# Single-residue variants of a nanobody against a HigA-family antidote protein

The target is the addiction module antidote protein of the HigA family from an Alphaproteobacteria bacterium, and the binder is a nanobody.

Target sequence: MAAMTARHETIKPAHPGEHLREDYIPALKRAGVTLSGLARNLRTSRNNLNLILDARRGVSPEMAVKLAAVFPHTTPEFWANMQSNHDLWLARKTVDTSGITAVAVGQQAV

Starting nanobody sequence: QVQLVESGGGLVQAEGSLRLSCLVSGDIWQSPVQGWYRQAPGKQREFVARIMGFIGTDYADSVRGRFTISKDNSKKTLYLQMGSLQPEDTAVYYCRLRDSNEYWGQGTQVTVSS

Co-folded model of the target and the binder:
């Protein structure tokens, strides 16, 4: 049995805007849904939507709930977790932890 | 352990048909976007078809009307029925699932002879 490896933690996790831009926007355009129409449905400005699509603005919990309502096979957690995974990857890459030490209480548990 | 295993590729004459299968193991079957991509030698990987619940299905213009994507939830299997095959359809075909991460199979070769 050959194990097939899915993409995982060594790849930069996608920003939710990238996911929208790459999979959702092309499909919506083929179906005749405009960006302005999508922004209206999401109760947001076209500018805010474009910033999200360009990965310049994150998907808030409020927006995650709205996206799940527009795309009902997704959940708010789908969008929120994708944003969190992306943010954590960036934080791990950029945050210096060299001066931070693990704590212990009593005998070493770790 | 997550696995996507494509099968059903092979050599077929122009105007022929093939059905590709992608067997998914693990919990990623619930991914909201499920689809197929292909890569011909020396070319970029390109979109072929996807299932998205709110639209149903989406196809690249080059395959619309000839290919049909479908799935069987009980078997956790994604299908691509390819009809009216042409030599330009020759490529390695990849199953792709996407949730917060992106998952790819190893691919199955489809070769269409003229």
């Amino acid at each position: 049995m050959a194990a097939m490896t899915a993409r995982h933690e060594t790849i930069k996790p996608a920003h939710p805007g990238e996911h929208l831009r790459e999979d959702y926007i092309p499909a919506l355009k083929r179906a005749g849904v405009t960006l302005s129409g999508l922004a209206r449905n999401l109760r947001t400005s076209r500018n805010n939507l474009n910033l999200i699509l360009d990965a310049r603005r994150g998907v808030s919990p409020e927006m995650a709930v709205k996206l799940a309502a527009v795309f009902p096979h997704t959940t708010p957690e789908f969008w929120a977790n994708m944003q969190s995974n992306h943010d954590l990857w960036l934080a791990r890459k950029t945050v210096d932890t060299s001066g931070i030490t693990a704590v212990a209480v009593g005998q070493q548990a770790v | 352990q997550v696995q996507l295993v494509e099968s059903g590729g092979g050599l077929v004459q122009a105007e022929g048909s093939l059905r590709l299968s992608c067997l998914v193991s693990g919990d990623i079957w619930q991914s909201p976007v499920q689809g197929w991509y292909r890569q011909a030698p020396g070319k970029q990987r390109e979109f072929v078809a996807r299932i998205m619940g709110f639209i149903g299905t989406d196809y690249a213009d080059s395959v619309r009307g000839r290919f049909t994507i479908s799935k069987d939830n009980s078997k956790k299997t994604l299908y691509l029925q390819m009809g009216s095959l042409q030599p330009e359809d020759t490529a390695v075909y990849y199953c792709r699932l996407r949730d917060s991460n992106e998952y790819w199979g190893q691919g199955t070769q489809v070769t269409v002879s003229s």

Every structure and every statement about binding below comes from computational prediction; nothing was measured. Residues are numbered sequentially along each chain.

1. The first variant carried Y59T, a swap in CDR2 of the nanobody. Predicted binding was stronger, and T59 was kept in the working design. Y59 had only grazed R30 of the target, and T59 did no more than that. The swap replaced a large aromatic ring with a small polar side chain at the margin of the interface. Since the direct contact hardly changed, the contacts do not explain the gain; they show only that the tyrosine ring was not needed here.

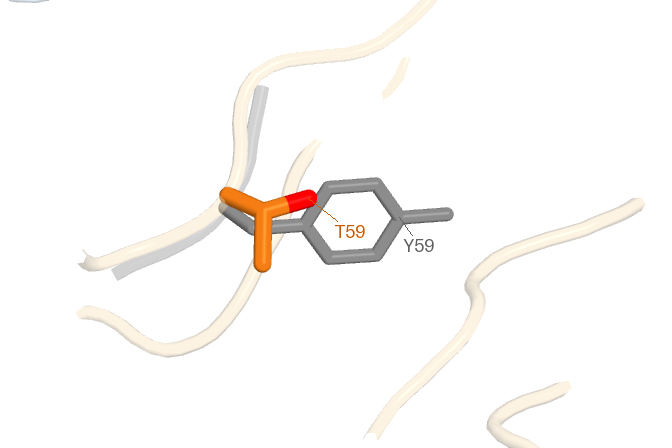
Close-up of Y59T, with the old side chain in gray and the new one in orange; no target residue is close enough to be drawn. Throughout, dashed lines are the polar contacts of just the one model drawn; some don't hold up in repeat predictions, and the text doesn't count them.

2. V33T, in CDR1, was tested next. The variant was expected to be a weaker binder than the working design, and V33 was retained. V33 had packed against D23 and Y24 of the target. T33 is similar in size but carries a hydroxyl, and it made only glancing contact with H19, D23 and Y24. The nanobody's M52 also lost its packing on D23. A likely reason is that the more polar side chain gave up some of the hydrophobic contact valine had made beside Y24.

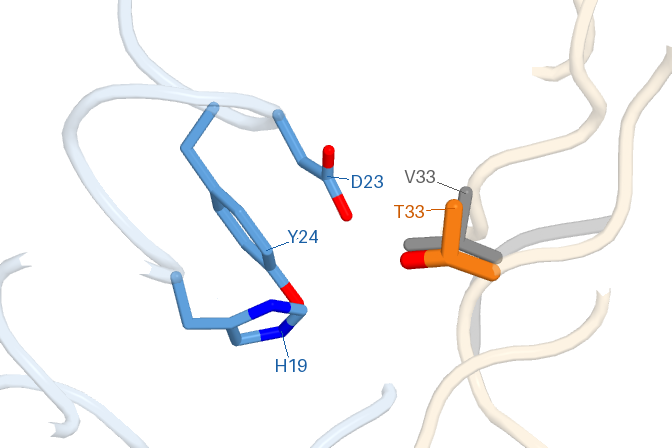
Close-up of V33T, with target residues H19, D23 and Y24 drawn.

3. The next variant, S31E, placed an acidic side chain in CDR1. It was computed to be strongly unfavorable, and S31 stayed. Neither S31 nor E31 held a steady contact with the target, so the effect did not come through direct contact at this position. Elsewhere, the nanobody's S100 gained a hydrogen bond to N85 of the target, while M52 lost its packing on D23. These mixed changes do not account for so large a drop.

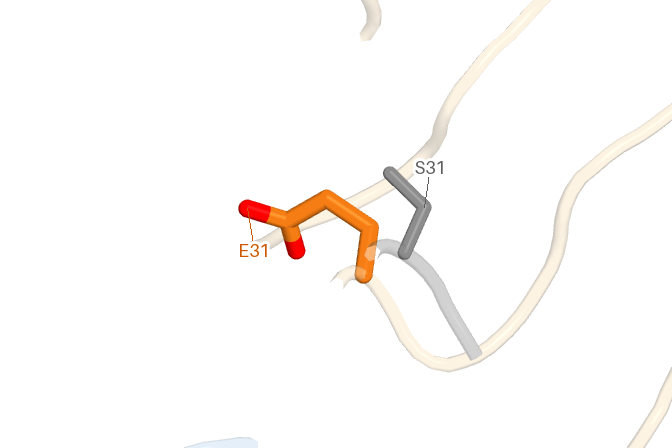
Close-up of S31E; no target residue is close enough to be drawn.

4. G53A added a single methyl group in CDR2. The calculation disfavored it by a wide margin, and the working design kept G53. The glycine had only brushed H73 of the target, whereas A53 packed directly against it. At the same time, P32 in CDR1 lost its packing on T74. More contact at one position therefore did not mean better predicted binding overall. The added bulk may have crowded the surface near H73, at the expense of the neighboring contact.

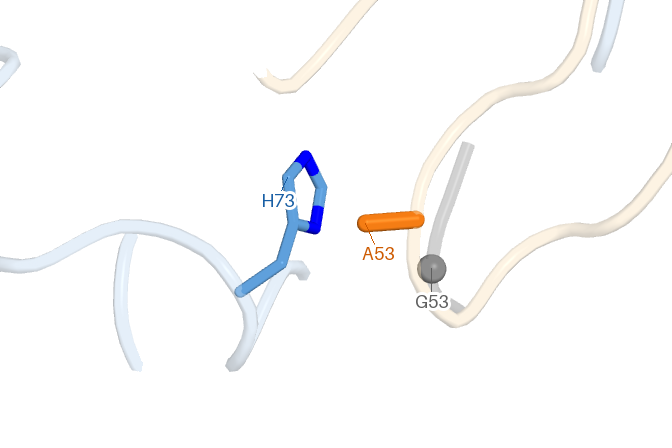
Close-up of G53A, with target residue H73 drawn.

5. R50K, also in CDR2, exchanged one positively charged side chain for another. The variant ranked lower than the working design, which kept R50. The arginine had packed on D23 of the target and formed a salt bridge with it, despite lying close to the like-charged R30. K50 still packed on D23 and made a hydrogen bond to its backbone, but the salt bridge was gone. Keeping the positive charge was thus not enough; the lost pairing with the acidic side chain probably outweighed the new hydrogen bond.

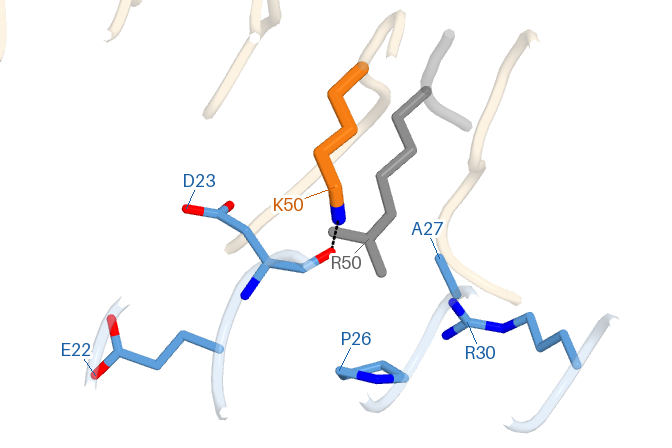
Close-up of R50K, with target residues E22, D23, P26, A27 and R30 drawn.

6. In CDR3, E102D shortened an acidic side chain while preserving its charge. Predicted binding was weaker, and E102 remained. The backbone of E102 had formed a hydrogen bond to R7 of the target; D102 had no steady target contact. Other contacts shifted as well: V33 exchanged its packing on D23 for packing on H19, and R50 gained a hydrogen bond to the backbone of D23. The loss of the R7 contact is a plausible contributor, although the rearrangement elsewhere makes the cause uncertain.

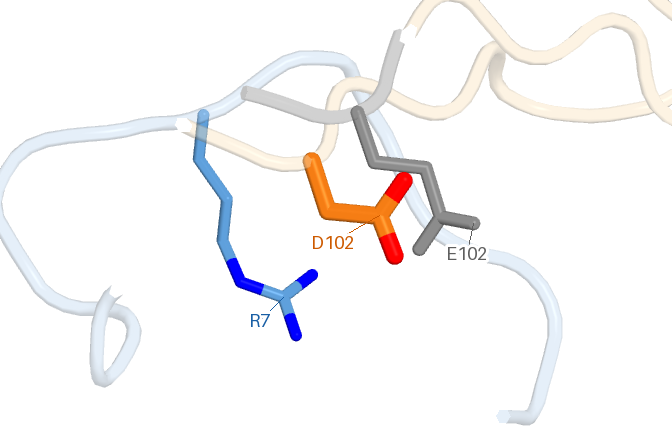
Close-up of E102D, with target residue R7 drawn.

7. I55G removed the whole side chain of a hydrophobic CDR2 residue. The result was computed to be unfavorable, and I55 was retained. In the working design, the isoleucine had packed against L28 of the target. G55 had no steady target contact, and no other contact change was recorded. The simplest inference is that the site lost hydrophobic contact with L28 that glycine, lacking a side chain, could not replace.

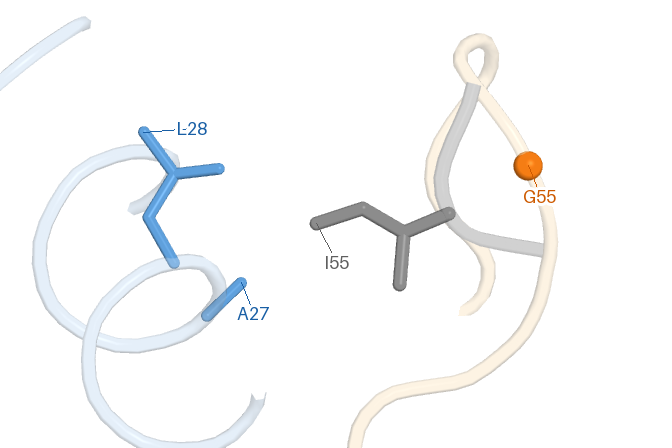
Close-up of I55G, with target residues A27 and L28 drawn.

8. The next variant returned to position 50 with R50L, which put a neutral, hydrophobic side chain in place of arginine. It was expected to be a far weaker binder, so R50 stayed in place. The packing on D23 and the salt bridge with it both disappeared, and L50 made no steady contact with the target. Removing the like charge near the target's R30 brought no visible compensation. Leucine cannot pair with an acidic residue, which probably explains much of the loss.

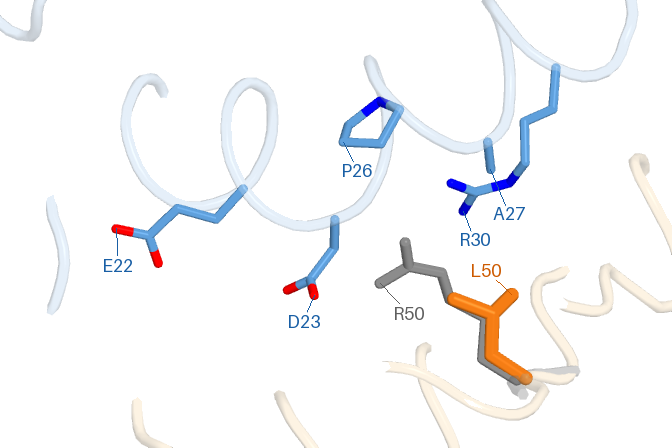
Close-up of R50L, with target residues E22, D23, P26, A27 and R30 drawn.

9. R50S tried a small, polar and uncharged side chain at the same position. The calculation again disfavored the change strongly, leaving R50 in the working design. S50 did not reach the target steadily, and both the packing and the salt bridge with D23 were lost. The nanobody's R64, a framework residue, was also no longer close to the like-charged R30. Easing that repulsion did not rescue the variant; serine's short, neutral side chain was probably a poor substitute for an arginine facing an acidic residue.

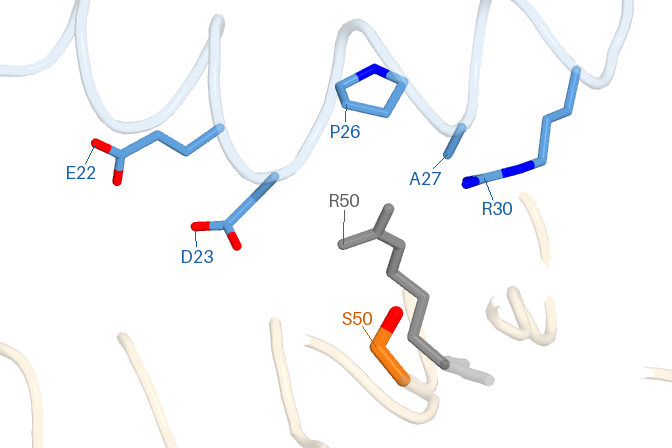
Close-up of R50S, with target residues E22, D23, P26, A27 and R30 drawn.

10. P32L replaced a CDR1 proline with a larger, more flexible hydrophobic residue. This variant ranked lower in the calculation, and P32 was kept. The proline had packed on T74 and F78 of the target. L32 preserved both contacts and added packing on H73, yet the nanobody's S100 lost its own packing on M82. The gain at position 32 was therefore offset by a loss in CDR3, perhaps because the bulkier side chain disturbed how the two loops shared this surface.

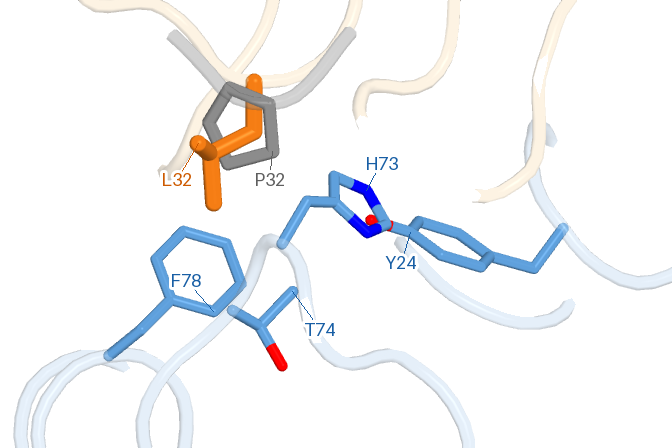
Close-up of P32L, with target residues Y24, H73, T74 and F78 drawn.

11. S100L introduced a hydrophobic side chain in CDR3. Predicted binding was stronger, and L100 joined T59 in the working design. S100 had packed only on M82 of the target; L100 packed on both M82 and F78. Beyond the swap itself, the backbones of P32 and M52 each gained a hydrogen bond to H73, and I55 packed on that histidine. Leucine's larger nonpolar surface suits a site formed by phenylalanine and methionine, though the new contacts around H73 may also have contributed.

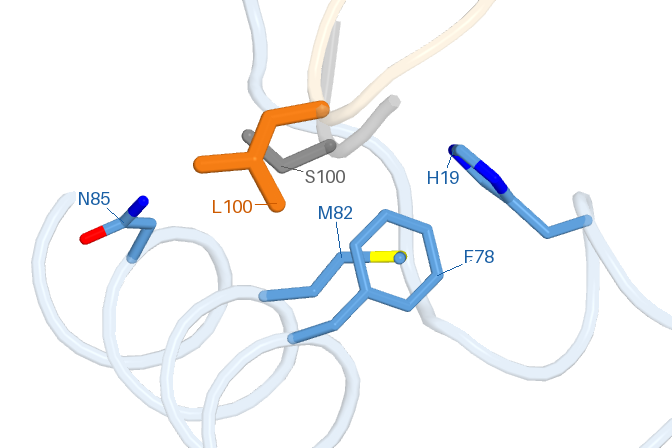
Close-up of S100L, with target residues H19, F78, M82 and N85 drawn.

12. With L100 in place, P32G stripped the side chain from position 32. The swap was computed to be unfavorable, and P32 remained. The proline's packing on T74 and F78 was lost, along with its backbone hydrogen bond to H73; G32 merely grazed that histidine. M52 and I55 also lost contacts with H73, and R98 lost a hydrogen bond to H19. R50 gained a hydrogen bond to the backbone of D23, and L100 packed on N81, but these did not compensate. Missing nonpolar surface at position 32 is a reasonable partial explanation.

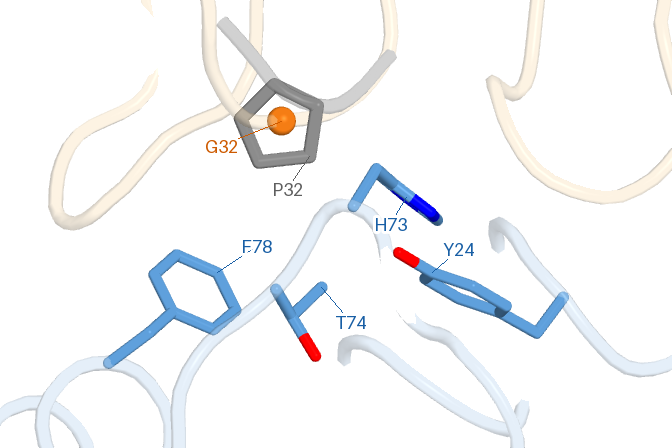
Close-up of P32G, with target residues Y24, H73, T74 and F78 drawn.

13. N101Y placed a large aromatic side chain in CDR3. It was expected to be a weaker binder, and the working design kept N101. The asparagine had no steady contact with the target, whereas Y101 packed on H8 and P13. The recorded contacts show a gain and no matching loss, so they do not explain the result. As a tentative inference, there may have been a cost to accommodating the bulky ring that the contacts do not reveal.

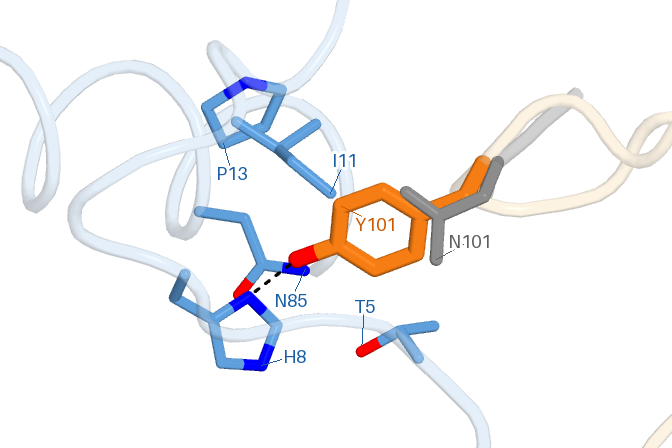
Close-up of N101Y, with target residues T5, H8, I11, P13 and N85 drawn.

14. W29D exchanged a large aromatic residue in CDR1 for a small acidic one. The calculation disfavored the variant, and W29 was retained. Neither side chain held a steady target contact, so any effect was indirect. The backbone hydrogen bonds from P32 and M52 to H73 were lost, as was V33's packing on D23, while F54 gained packing on F71. One possibility is that the tryptophan helps support the shape of CDR1, but the contacts alone cannot establish this.

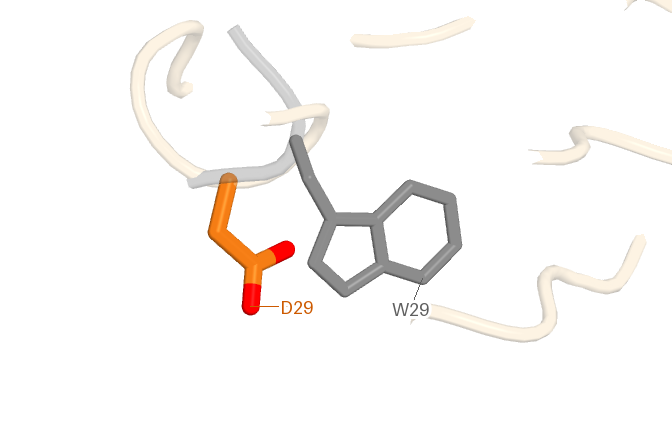
Close-up of W29D; no target residue is close enough to be drawn.

15. P32L was then repeated in the working design that contained L100. Here predicted binding was much weaker, and P32 stayed. L32 packed on H73 and F78 but lost the proline's packing on T74 and its backbone hydrogen bond to H73. M52 also lost its backbone hydrogen bond to H73, and R98 lost the one to H19. F54 gained packing on H73. Leucine's extra bulk did not make up for these losses, and may have fitted less well beside the larger residue now at position 100.

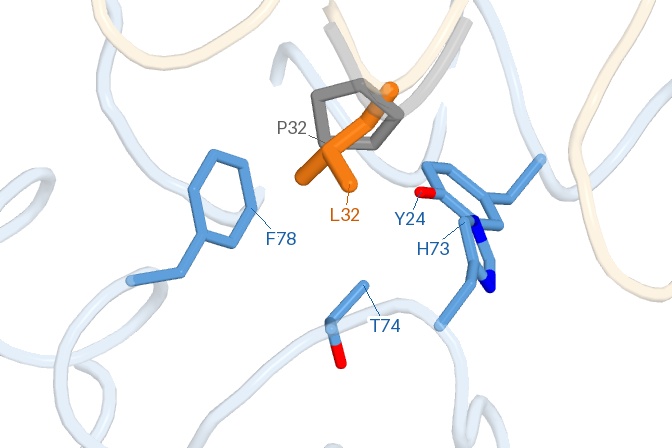
Close-up of P32L in the updated working design, with target residues Y24, H73, T74 and F78 drawn.

16. S31E was likewise repeated alongside L100. The variant again ranked far lower, and S31 was kept. As before, neither side chain at position 31 touched the target steadily. This time the nanobody shifted its predicted placement on the target: V33 packed on H19, L100 packed on N81, and M52 lost its backbone hydrogen bond to H73. The negative charge was disfavored in both backgrounds, but the contacts do not identify a direct cause.

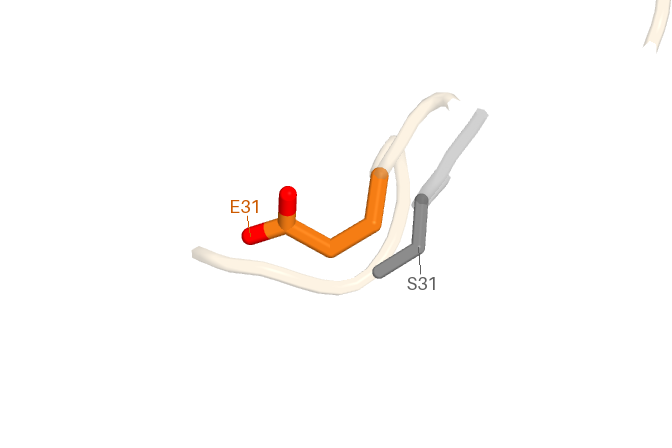
Close-up of S31E in the updated working design; no target residue is close enough to be drawn.

17. L100F replaced the CDR3 leucine with an aromatic residue. Its predicted binding was about the same as that of the working design, which kept L100. F100 retained the packing on F78 and M82 and added N81, while F54 gained packing on H73. These extra contacts brought no clear predicted advantage. Both side chains are large and hydrophobic, which probably explains why either was tolerated against this part of the target.

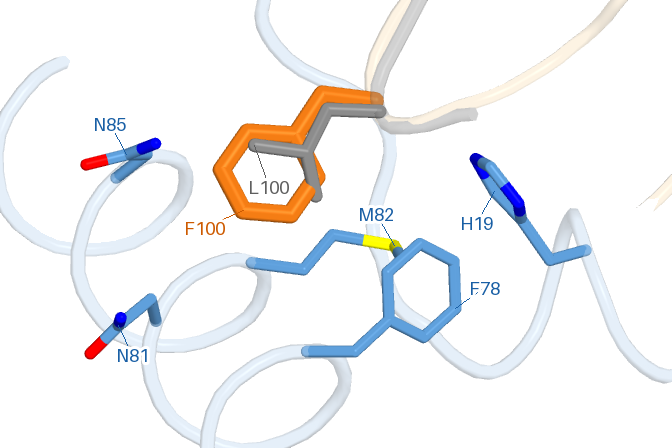
Close-up of L100F, with target residues H19, F78, N81, M82 and N85 drawn.

18. R96Y substituted a neutral aromatic residue for a positively charged one in CDR3. Predicted binding was weaker, so R96 was retained. The arginine's salt bridge with D23 gave way to a hydrogen bond from Y96 to the same residue. R50 gained a hydrogen bond to the backbone of E22, R98 packed on D23 and L100 packed on N81, but M52 and R98 lost their hydrogen bonds to H73 and H19, respectively. The loss of a charged pairing with D23 likely contributed, amid several other shifts.

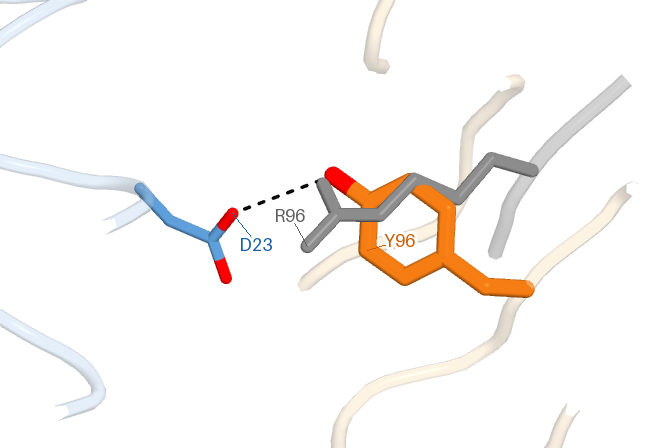
Close-up of R96Y, with target residue D23 drawn.

The best design overall was therefore the starting nanobody with Y59T and S100L. It is predicted to bind far more strongly than the start, and its computed interface is confident.

Final nanobody sequence: QVQLVESGGGLVQAEGSLRLSCLVSGDIWQSPVQGWYRQAPGKQREFVARIMGFIGTDTADSVRGRFTISKDNSKKTLYLQMGSLQPEDTAVYYCRLRDLNEYWGQGTQVTVSS

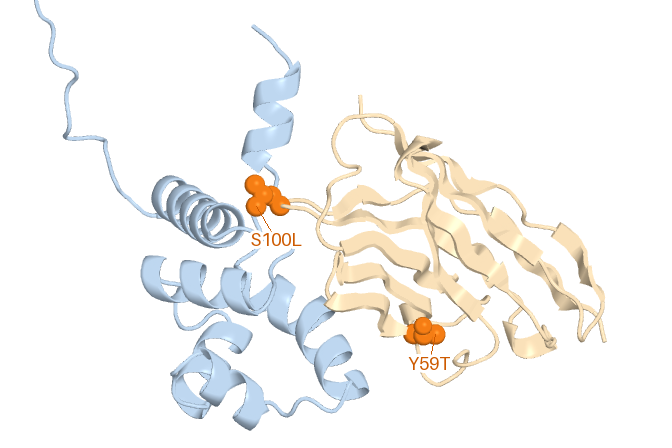
The whole final complex, with the target in pale blue, the nanobody in pale orange and the side chains that differ from the start shown as orange spheres.

The predictions favor a nanobody that meets this target with two kinds of surface. Around the acidic E22 and D23, they favor positive charge. At position 50, arginine ranked above lysine, leucine and serine, with the two uncharged replacements faring worst. At position 96, arginine ranked above tyrosine. R98 forms salt bridges with E22 and D23, and D58 pairs with the target's R30, but neither position was varied, so their importance is inferred from contacts alone.

Around F78 and M82, the predictions favor a large hydrophobic side chain at position 100: leucine ranked above serine, and phenylalanine performed about as well as leucine. Nearby, proline at position 32 was preferred to both glycine and leucine, so neither removing its side chain nor enlarging it helped. Valine at position 33 and isoleucine at position 55 were each favored over the one replacement tried, consistent with a need for hydrophobic contact.

The remaining lessons are mostly cautions. The predictions disfavor glutamate at position 31, aspartate at position 29, alanine at position 53, tyrosine at position 101 and aspartate at position 102, often for reasons the contacts leave unclear. Threonine at position 59 was favored, also without a clear contact-based reason. Added contact was not a reliable guide: G53A, N101Y and the first P32L variant all gained packing at the changed residue yet ranked lower. For this target, the predictions favor preserving the charged pairings with D23 and filling the F78 and M82 surface, while avoiding extra bulk where the neighboring loops already fit.